Client: The target is ribosome-binding factor A from Chlamydiota, with this sequence: MQRKRIKRLNSLLKEVLADVVMKEVKDPRLAPLVTVTNVNISNDLHHAKVYVSIIGNDKEKRETLEALESGAGFIAISASKKVTMRYFPALIFKLDTTVEEQMKVDSLIEKIHREDEKRQTDNHS

The starting design is a 64-residue minibinder: PDEDEEILRRFFSPEEARAIVRPMRRLARRKGVPLSPEFVEENEPLLRLWLRENGRLLARRFAQ

Folding the sequences together gives this model.
């Protein structure tokens, strides 16, 4: 029902916004590899949170977010030409660090395993 | 023979390496580092995310 309509809109916007960001945003502050990972349109359809994963350090991530925010109007206009909506939502870009957080956990687990192996070896030495 | 693409092909398929070689080269240049196997490995999970999420766009390009 309305929940299914919102889910379809989020999927559609994710695809269209990924295309626009990849092909049409020319701002030099934009990092070369930006991934739209999720879109969450508000229930009243006036705003959409657009989550992006960015390969780069904190400065490069910040600059990329600034580029996306500065170009939000252009992005919305470009995307609106590719979908049928009565009013296109205002875009709010958010950083998605889920993958980096998982990499950090995986690295800690591996480090713990190496330290356990090292302690066992040192105890016999 | 593109040395950067050859490095990427150690981690990715030929199609995937072609899709990311230019943006990876730009990323390495911006960071002031060479596009090395170590640089690729550091970013591999995020590169796989990018390839996964942009797969429809890549399929359209390769369908040509």
């Amino acid at each position: 029902m309305q929940r299914k309509r919102i889910k379809r809109l989020n999927s559609l916007l994710k695809e269209v916004l990924a295309d626009v960001v990849m092909k049409e945003v020319k701002d030099p502050r934009l990092a070369p590899l930006v991934t739209v990972t999720n879109v969450n349109i508000s229930n009243d359809l006036h705003h959409a949170k657009v989550y992006v994963s960015i390969i780069g350090n904190d400065k490069e991530k910040r600059e990329t977010l600034e580029a996306l925010e500065s170009g939000a109007g252009f992005i919305a206009i470009s995307a609106s030409k590719k979908v049928t909506m009565r009013y296109f939502p205002a875009l709010i870009f958010k950083l998605d660090t889920t993958v980096e957080e998982q990499m950090k956990v995986d690295s800690l687990i591996e480090k713990i395993h190496r330290e356990d192996e090292k302690r066992q070896t040192d105890n016999h030495s | 023979p593109d040395e950067d693409e050859e490095i990427l092909r150690r981690f990715f398929s030929p199609e995937e390496a072609r899709a990311i070689v230019r943006p990876m080269r730009r990323l390495a240049r911006r960071k002031g580092v060479p596009l090395s196997p170590e640089f690729v490995e550091e970013n591999e999970p995020l590169l796989r995310l990018w390839l996964r999420e942009n797969g429809r766009l890549l399929a359209r390009r390769f369908a040509q």

Where does it sit on the target?

Consultant: Its second and third helices cover a largely hydrophobic patch made of target M22, the stretch from P32 to T35, and I55. Target V99 and M103 extend that surface, and charged target residues such as K14 and E60 border it. All structures and outcomes discussed here are computed predictions, with no experiment behind them.

Client: What does R61Y do in the binder's third helix?

Consultant: The prediction is essentially unchanged. Binder R61 only grazes target M22, and the tyrosine finds no lasting partner, so there seems to be little at stake. The starting design remains the running best.

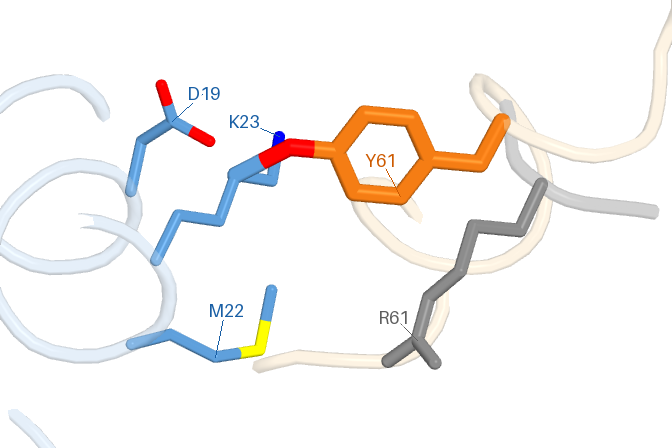
R61Y is shown with the old side chain in gray, the new one in orange, and target D19, M22 and K23 in blue. Here and below, any dashes link polar atoms that lie close in one sampled model; the text counts only contacts that most of the models share.

Client: And L47F, in the same helix?

Consultant: That brings a large predicted loss. Binder L47 rests against target I55, whereas the mutant cannot be placed on the target with confidence. The bulkier, more rigid ring may not fit the leucine's space, but there are no reliable new contacts to confirm that.

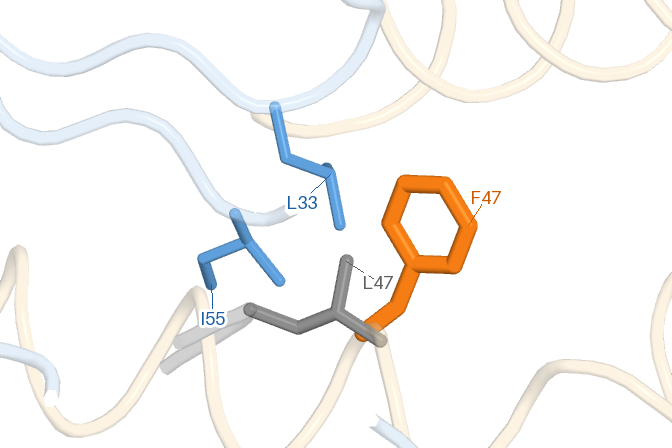
The binder's L47F substitution appears beside target L33 and I55.

Client: How does L46I fare, one position earlier?

Consultant: It is also a large predicted loss. Binder L46 spans target I55, V99 and E100, and with isoleucine no dependable arrangement of the complex emerges. The two side chains are the same size, so shape is the likely issue: isoleucine branches closer to the backbone, which alters its reach and suits a helix somewhat less.

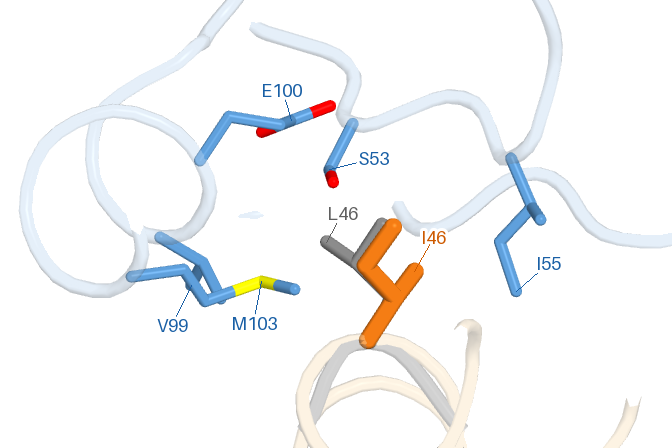
The L46I mutant is laid onto the earlier design's pose, with target S53, I55, V99, E100 and M103.

Client: What about K31Q, in the second helix?

Consultant: K31Q gives a predicted gain, and this mutant becomes the running best. Binder K31 forms a salt bridge with target E60, and glutamine keeps that partner through a neutral hydrogen bond. Perhaps the shorter, uncharged side chain costs less to hold in place and to strip of water, though the contacts alone don't explain the advantage.

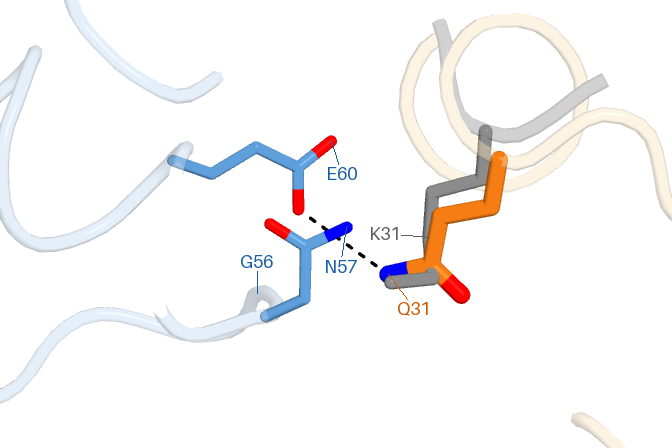
K31Q is drawn with target G56, N57 and E60.

Client: With Q31 carried forward, what happens with P23M?

Consultant: A large loss is predicted. Binder P23, in the second helix, nestles against target P32 and L33. Methionine keeps target L33 but trades P32 for M22, while binder M24 picks up target P32. Binder R26 also loses target P32, binder L27 loses target I55, and the hydrogen bond from binder Q31 to target E60 disappears. The longer side chain seems to shift the helix out of position.

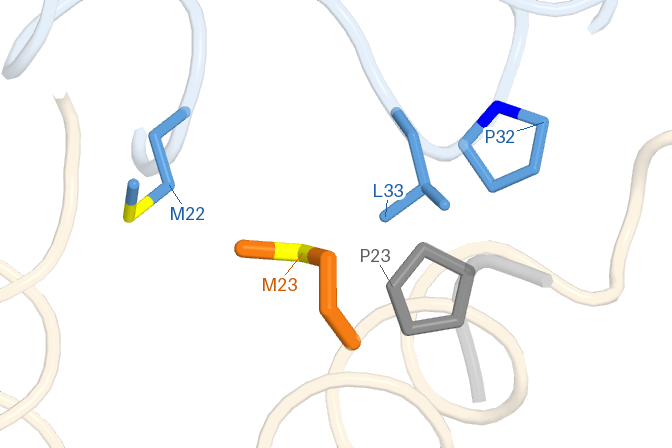
P23M is shown with target M22, P32 and L33, with the old binder laid onto the new pose.

Client: What does R61Y do on the K31Q background?

Consultant: It makes no appreciable predicted difference. Here binder R61 brushes target K23, and the tyrosine settles against target M22. An added contact does not necessarily improve a design, and the running best keeps its arginine.

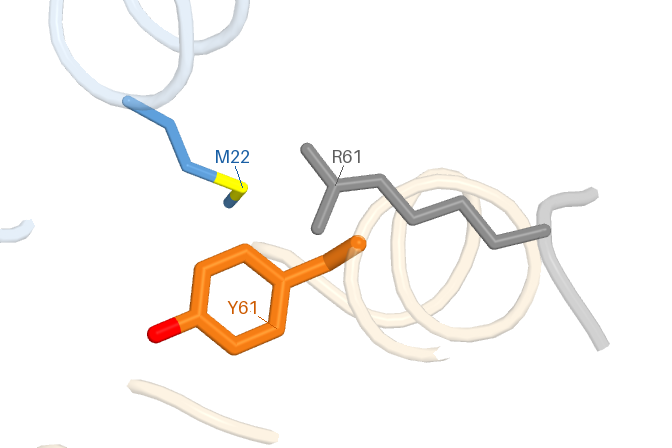
R61Y appears near target M22, with the old binder laid onto the new pose.

Client: How about E53K, in the third helix?

Consultant: The result is a large predicted loss. Binder E53 makes a salt bridge with target K14 and leans on target T35. Lysine preserves the T35 contact but brings a positive charge close to K14, so turning attraction into repulsion is the probable cause.

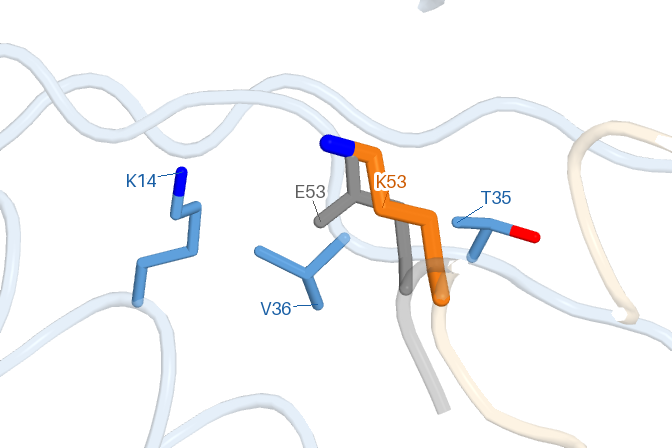
E53K is shown alongside target K14, T35 and V36.

Client: And L49T, also in that helix?

Consultant: That is a predicted loss. In the running best, binder L49 lightly touches target T35, T37, S53 and V99. Threonine sits against V99 alone, and binder L46 gains target M103. Leucine's loose hydrophobic cover may be worth more than it looks, or threonine may support the helix less well.

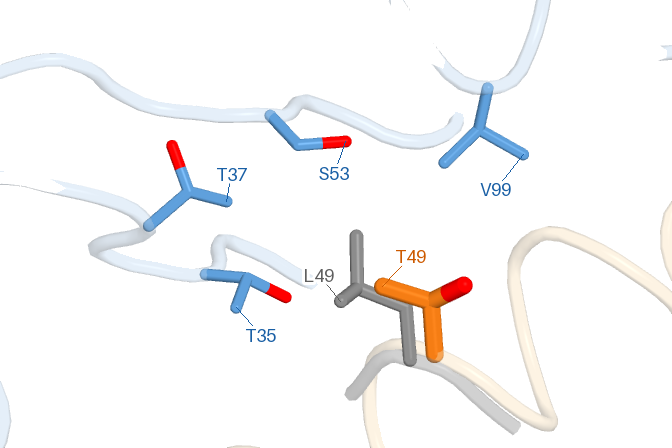
L49T is drawn among target T35, T37, S53 and V99.

Client: Back in the second helix, what comes of P23Y?

Consultant: It produces a large predicted loss. Like methionine, tyrosine meets target M22 and L33 in place of P32 and L33. Again binder R26, L27 and Q31 let go of target P32, I55 and E60, respectively. New contacts from binder V33 to target P32 and from binder R61 to target K23 don't compensate. Both substitutions suggest that a larger residue than the compact proline unseats this helix.

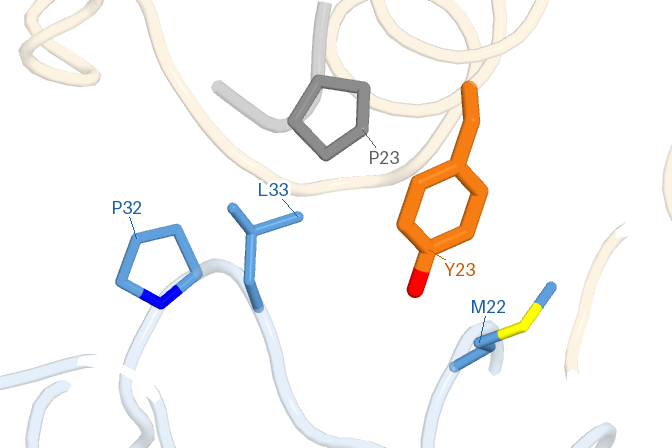
P23Y appears with target M22, P32 and L33, with the old binder laid onto the new pose.

Client: What is the outcome for W50M, in the third helix?

Consultant: The mutant shows a large predicted loss. Binder W50 lies across target M22, L33, V34 and T35 and donates a hydrogen bond to the V34 backbone. Methionine retains target L33 through T35 and reaches I54 and I55, but gives up M22 and the hydrogen bond. Binder E53 also comes away from target T35. A thin, flexible chain is probably a poor stand-in for a broad ring here.

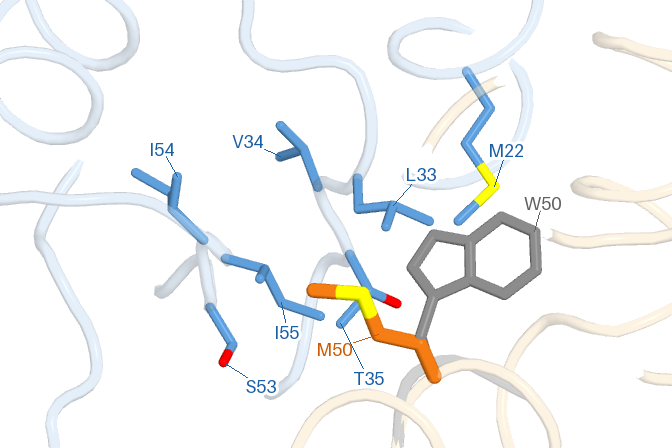
W50M is shown with target M22, L33, V34, T35, S53, I54 and I55.

Client: Further along that helix, what about L57P?

Consultant: It comes out level with the running best in the prediction and is not adopted. Binder L57 contacts target A18, D19 and M22, while proline holds none of them steadily. Proline also tends to disrupt helices, so the tolerance is surprising, and the contacts don't account for it. This end of the helix may simply contribute little.

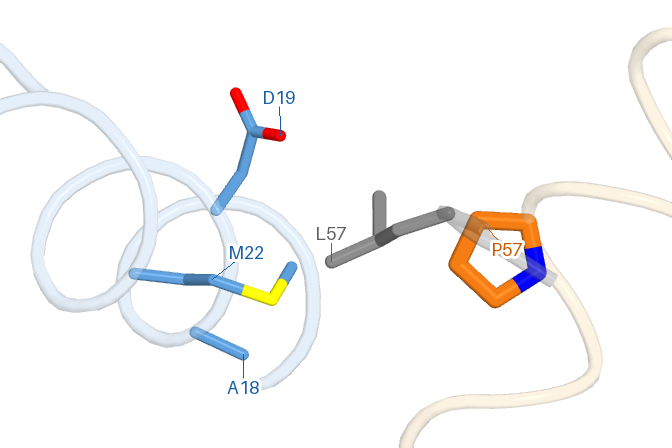
L57P is drawn beside target A18, D19 and M22.

Client: And R56K, next door?

Consultant: Neither a gain nor a loss is predicted. Binder R56 only skims target E15, and lysine has no persistent contact. Keeping the positive charge at a lightly engaged position plausibly changes little. The arginine stays.

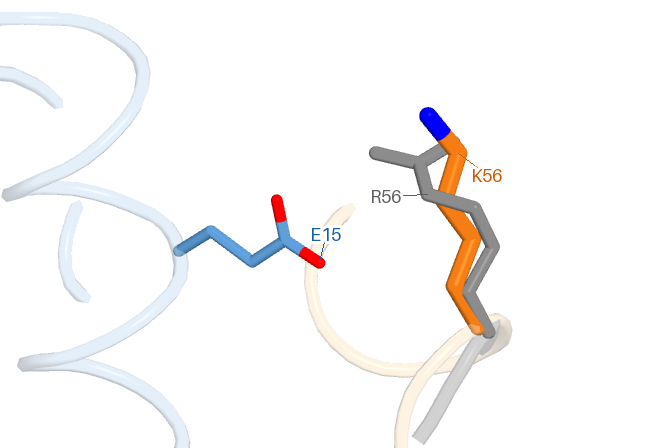
R56K appears with target E15.

Client: How does L27Y do in the second helix?

Consultant: It leads to a large predicted loss. Binder L27 bridges target P32 and I55. Tyrosine keeps I55 and extends to target G56 but leaves P32, while binder L47 gains target L33. I infer that leucine fits between these two target loops better than a longer ring with a polar tip.

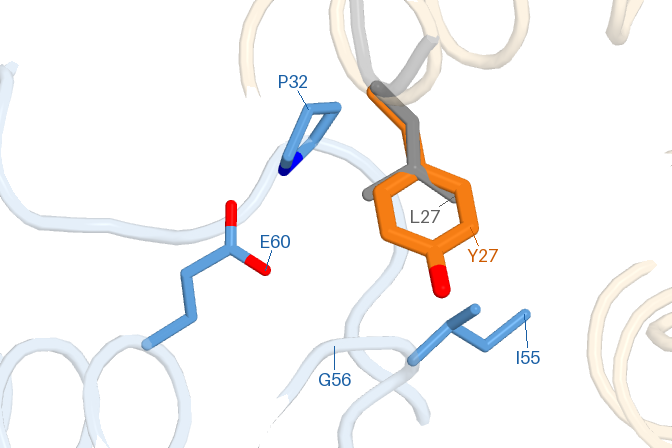
L27Y is shown with target P32, I55, G56 and E60.

Client: What about P45N, near the start of the third helix?

Consultant: The prediction is a loss. Both proline and asparagine touch target M103, so the contacts offer no clear reason. Proline is often well suited to a helix's first turn, and its nonpolar ring may be a better neighbor for methionine than a polar amide is.

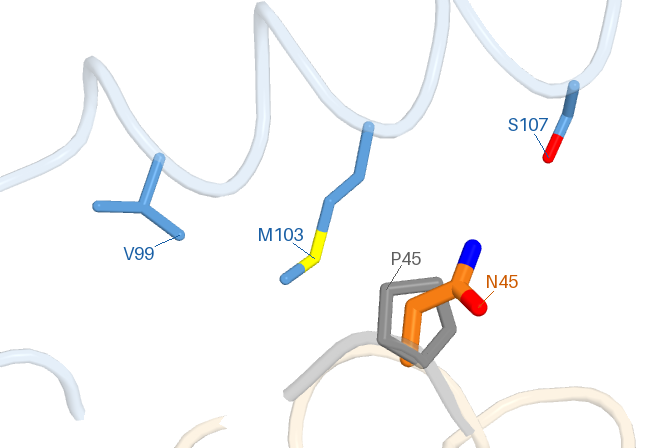
P45N is drawn near target V99, M103 and S107.

Client: What happens with W50Y?

Consultant: It yields a predicted gain, making K31Q/W50Y the running best. Tyrosine keeps the tryptophan's contacts with target M22, L33 and V34, without the T35 contact or the hydrogen bond to the V34 backbone. Meanwhile binder L47 reaches target L33, and binder L58 reaches target M22. The smaller ring may let the third helix settle more snugly. Methionine and tyrosine both lose the hydrogen bond, so their opposite outcomes point more toward the value of an aromatic ring that still reaches target M22.

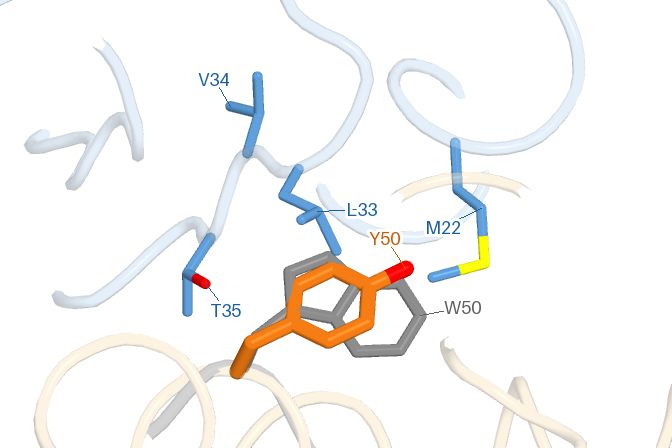
W50Y is shown against target M22, L33, V34 and T35.

Client: With Q31 and Y50 in place, how does R61Y fare?

Consultant: Once more the prediction hardly moves, and the substitution is left out. Binder R61 has a glancing contact with target M22, and tyrosine makes no stable one. Similar results on three backgrounds suggest that the choice between these residues matters little.

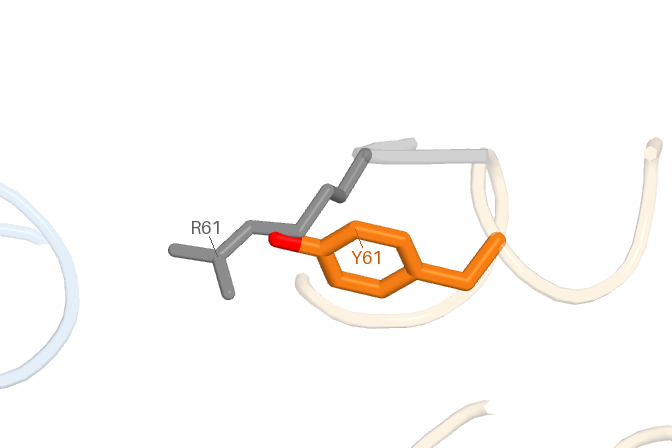
R61Y is shown with the old binder laid onto the new pose and no target residue close enough to draw.

Client: And A19L, in the second helix?

Consultant: That is predicted to be neutral, so the running best stands. Neither alanine nor leucine engages the target steadily. Binder Y50 does lose its contact with target M22 in this mutant, which cautions against treating that particular contact as essential.

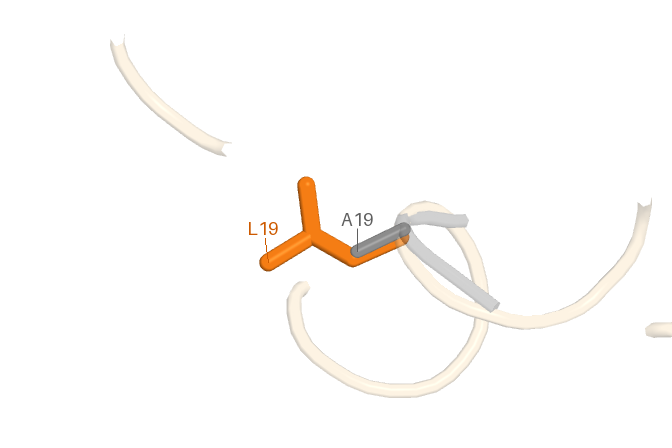
A19L is shown with no target residue near enough to be drawn.

Client: Which design is the best overall?

Consultant: It is K31Q/W50Y, a large predicted gain over the starting design, with a confidently modelled interface. Its sequence is: PDEDEEILRRFFSPEEARAIVRPMRRLARRQGVPLSPEFVEENEPLLRLYLRENGRLLARRFAQ

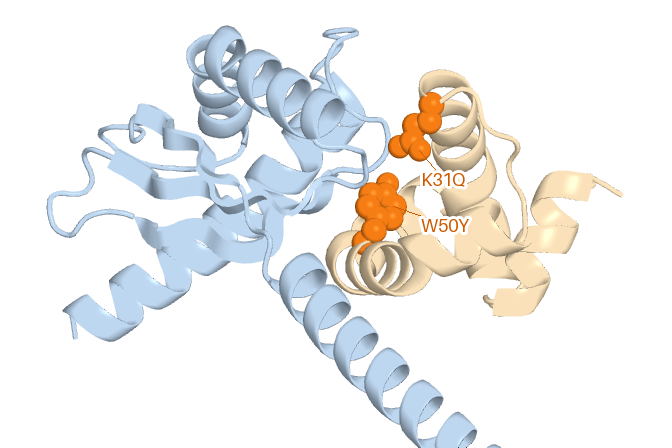
The whole final complex has the target in pale blue and the binder in pale orange, with the side chains from K31Q/W50Y as orange spheres.

Client: So what does this target want from a binder?

Consultant: The predictions favor a closely fitted hydrophobic face over target M22, P32 to V34, and I55. On the binder's second helix, that means compact P23 against target P32 and L33, and L27 between target P32 and I55. On its third, it means leucines at 46 and 47 around target I55, and an aromatic ring at 50, with tyrosine preferred to tryptophan. Binder P45 and L49 appear to play supporting roles.

Around that face, they favor an acidic residue at binder position 53 opposite target K14, and glutamine over lysine at binder position 31 opposite target E60. Binder positions 19, 56, 57 and 61 tolerate the substitutions tried without a predicted gain, although binder R56 forms a salt bridge with target E15 in the final design, where its value is untested.

They disfavor extra bulk at binder positions 23, 27 and 47, isoleucine at 46, methionine at 50, a positive charge at 53, and the small polar replacements tried at 45 and 49. Even swaps between hydrophobic residues can bring large predicted losses, so at the center of this site the shape of a side chain appears to matter along with its hydrophobicity.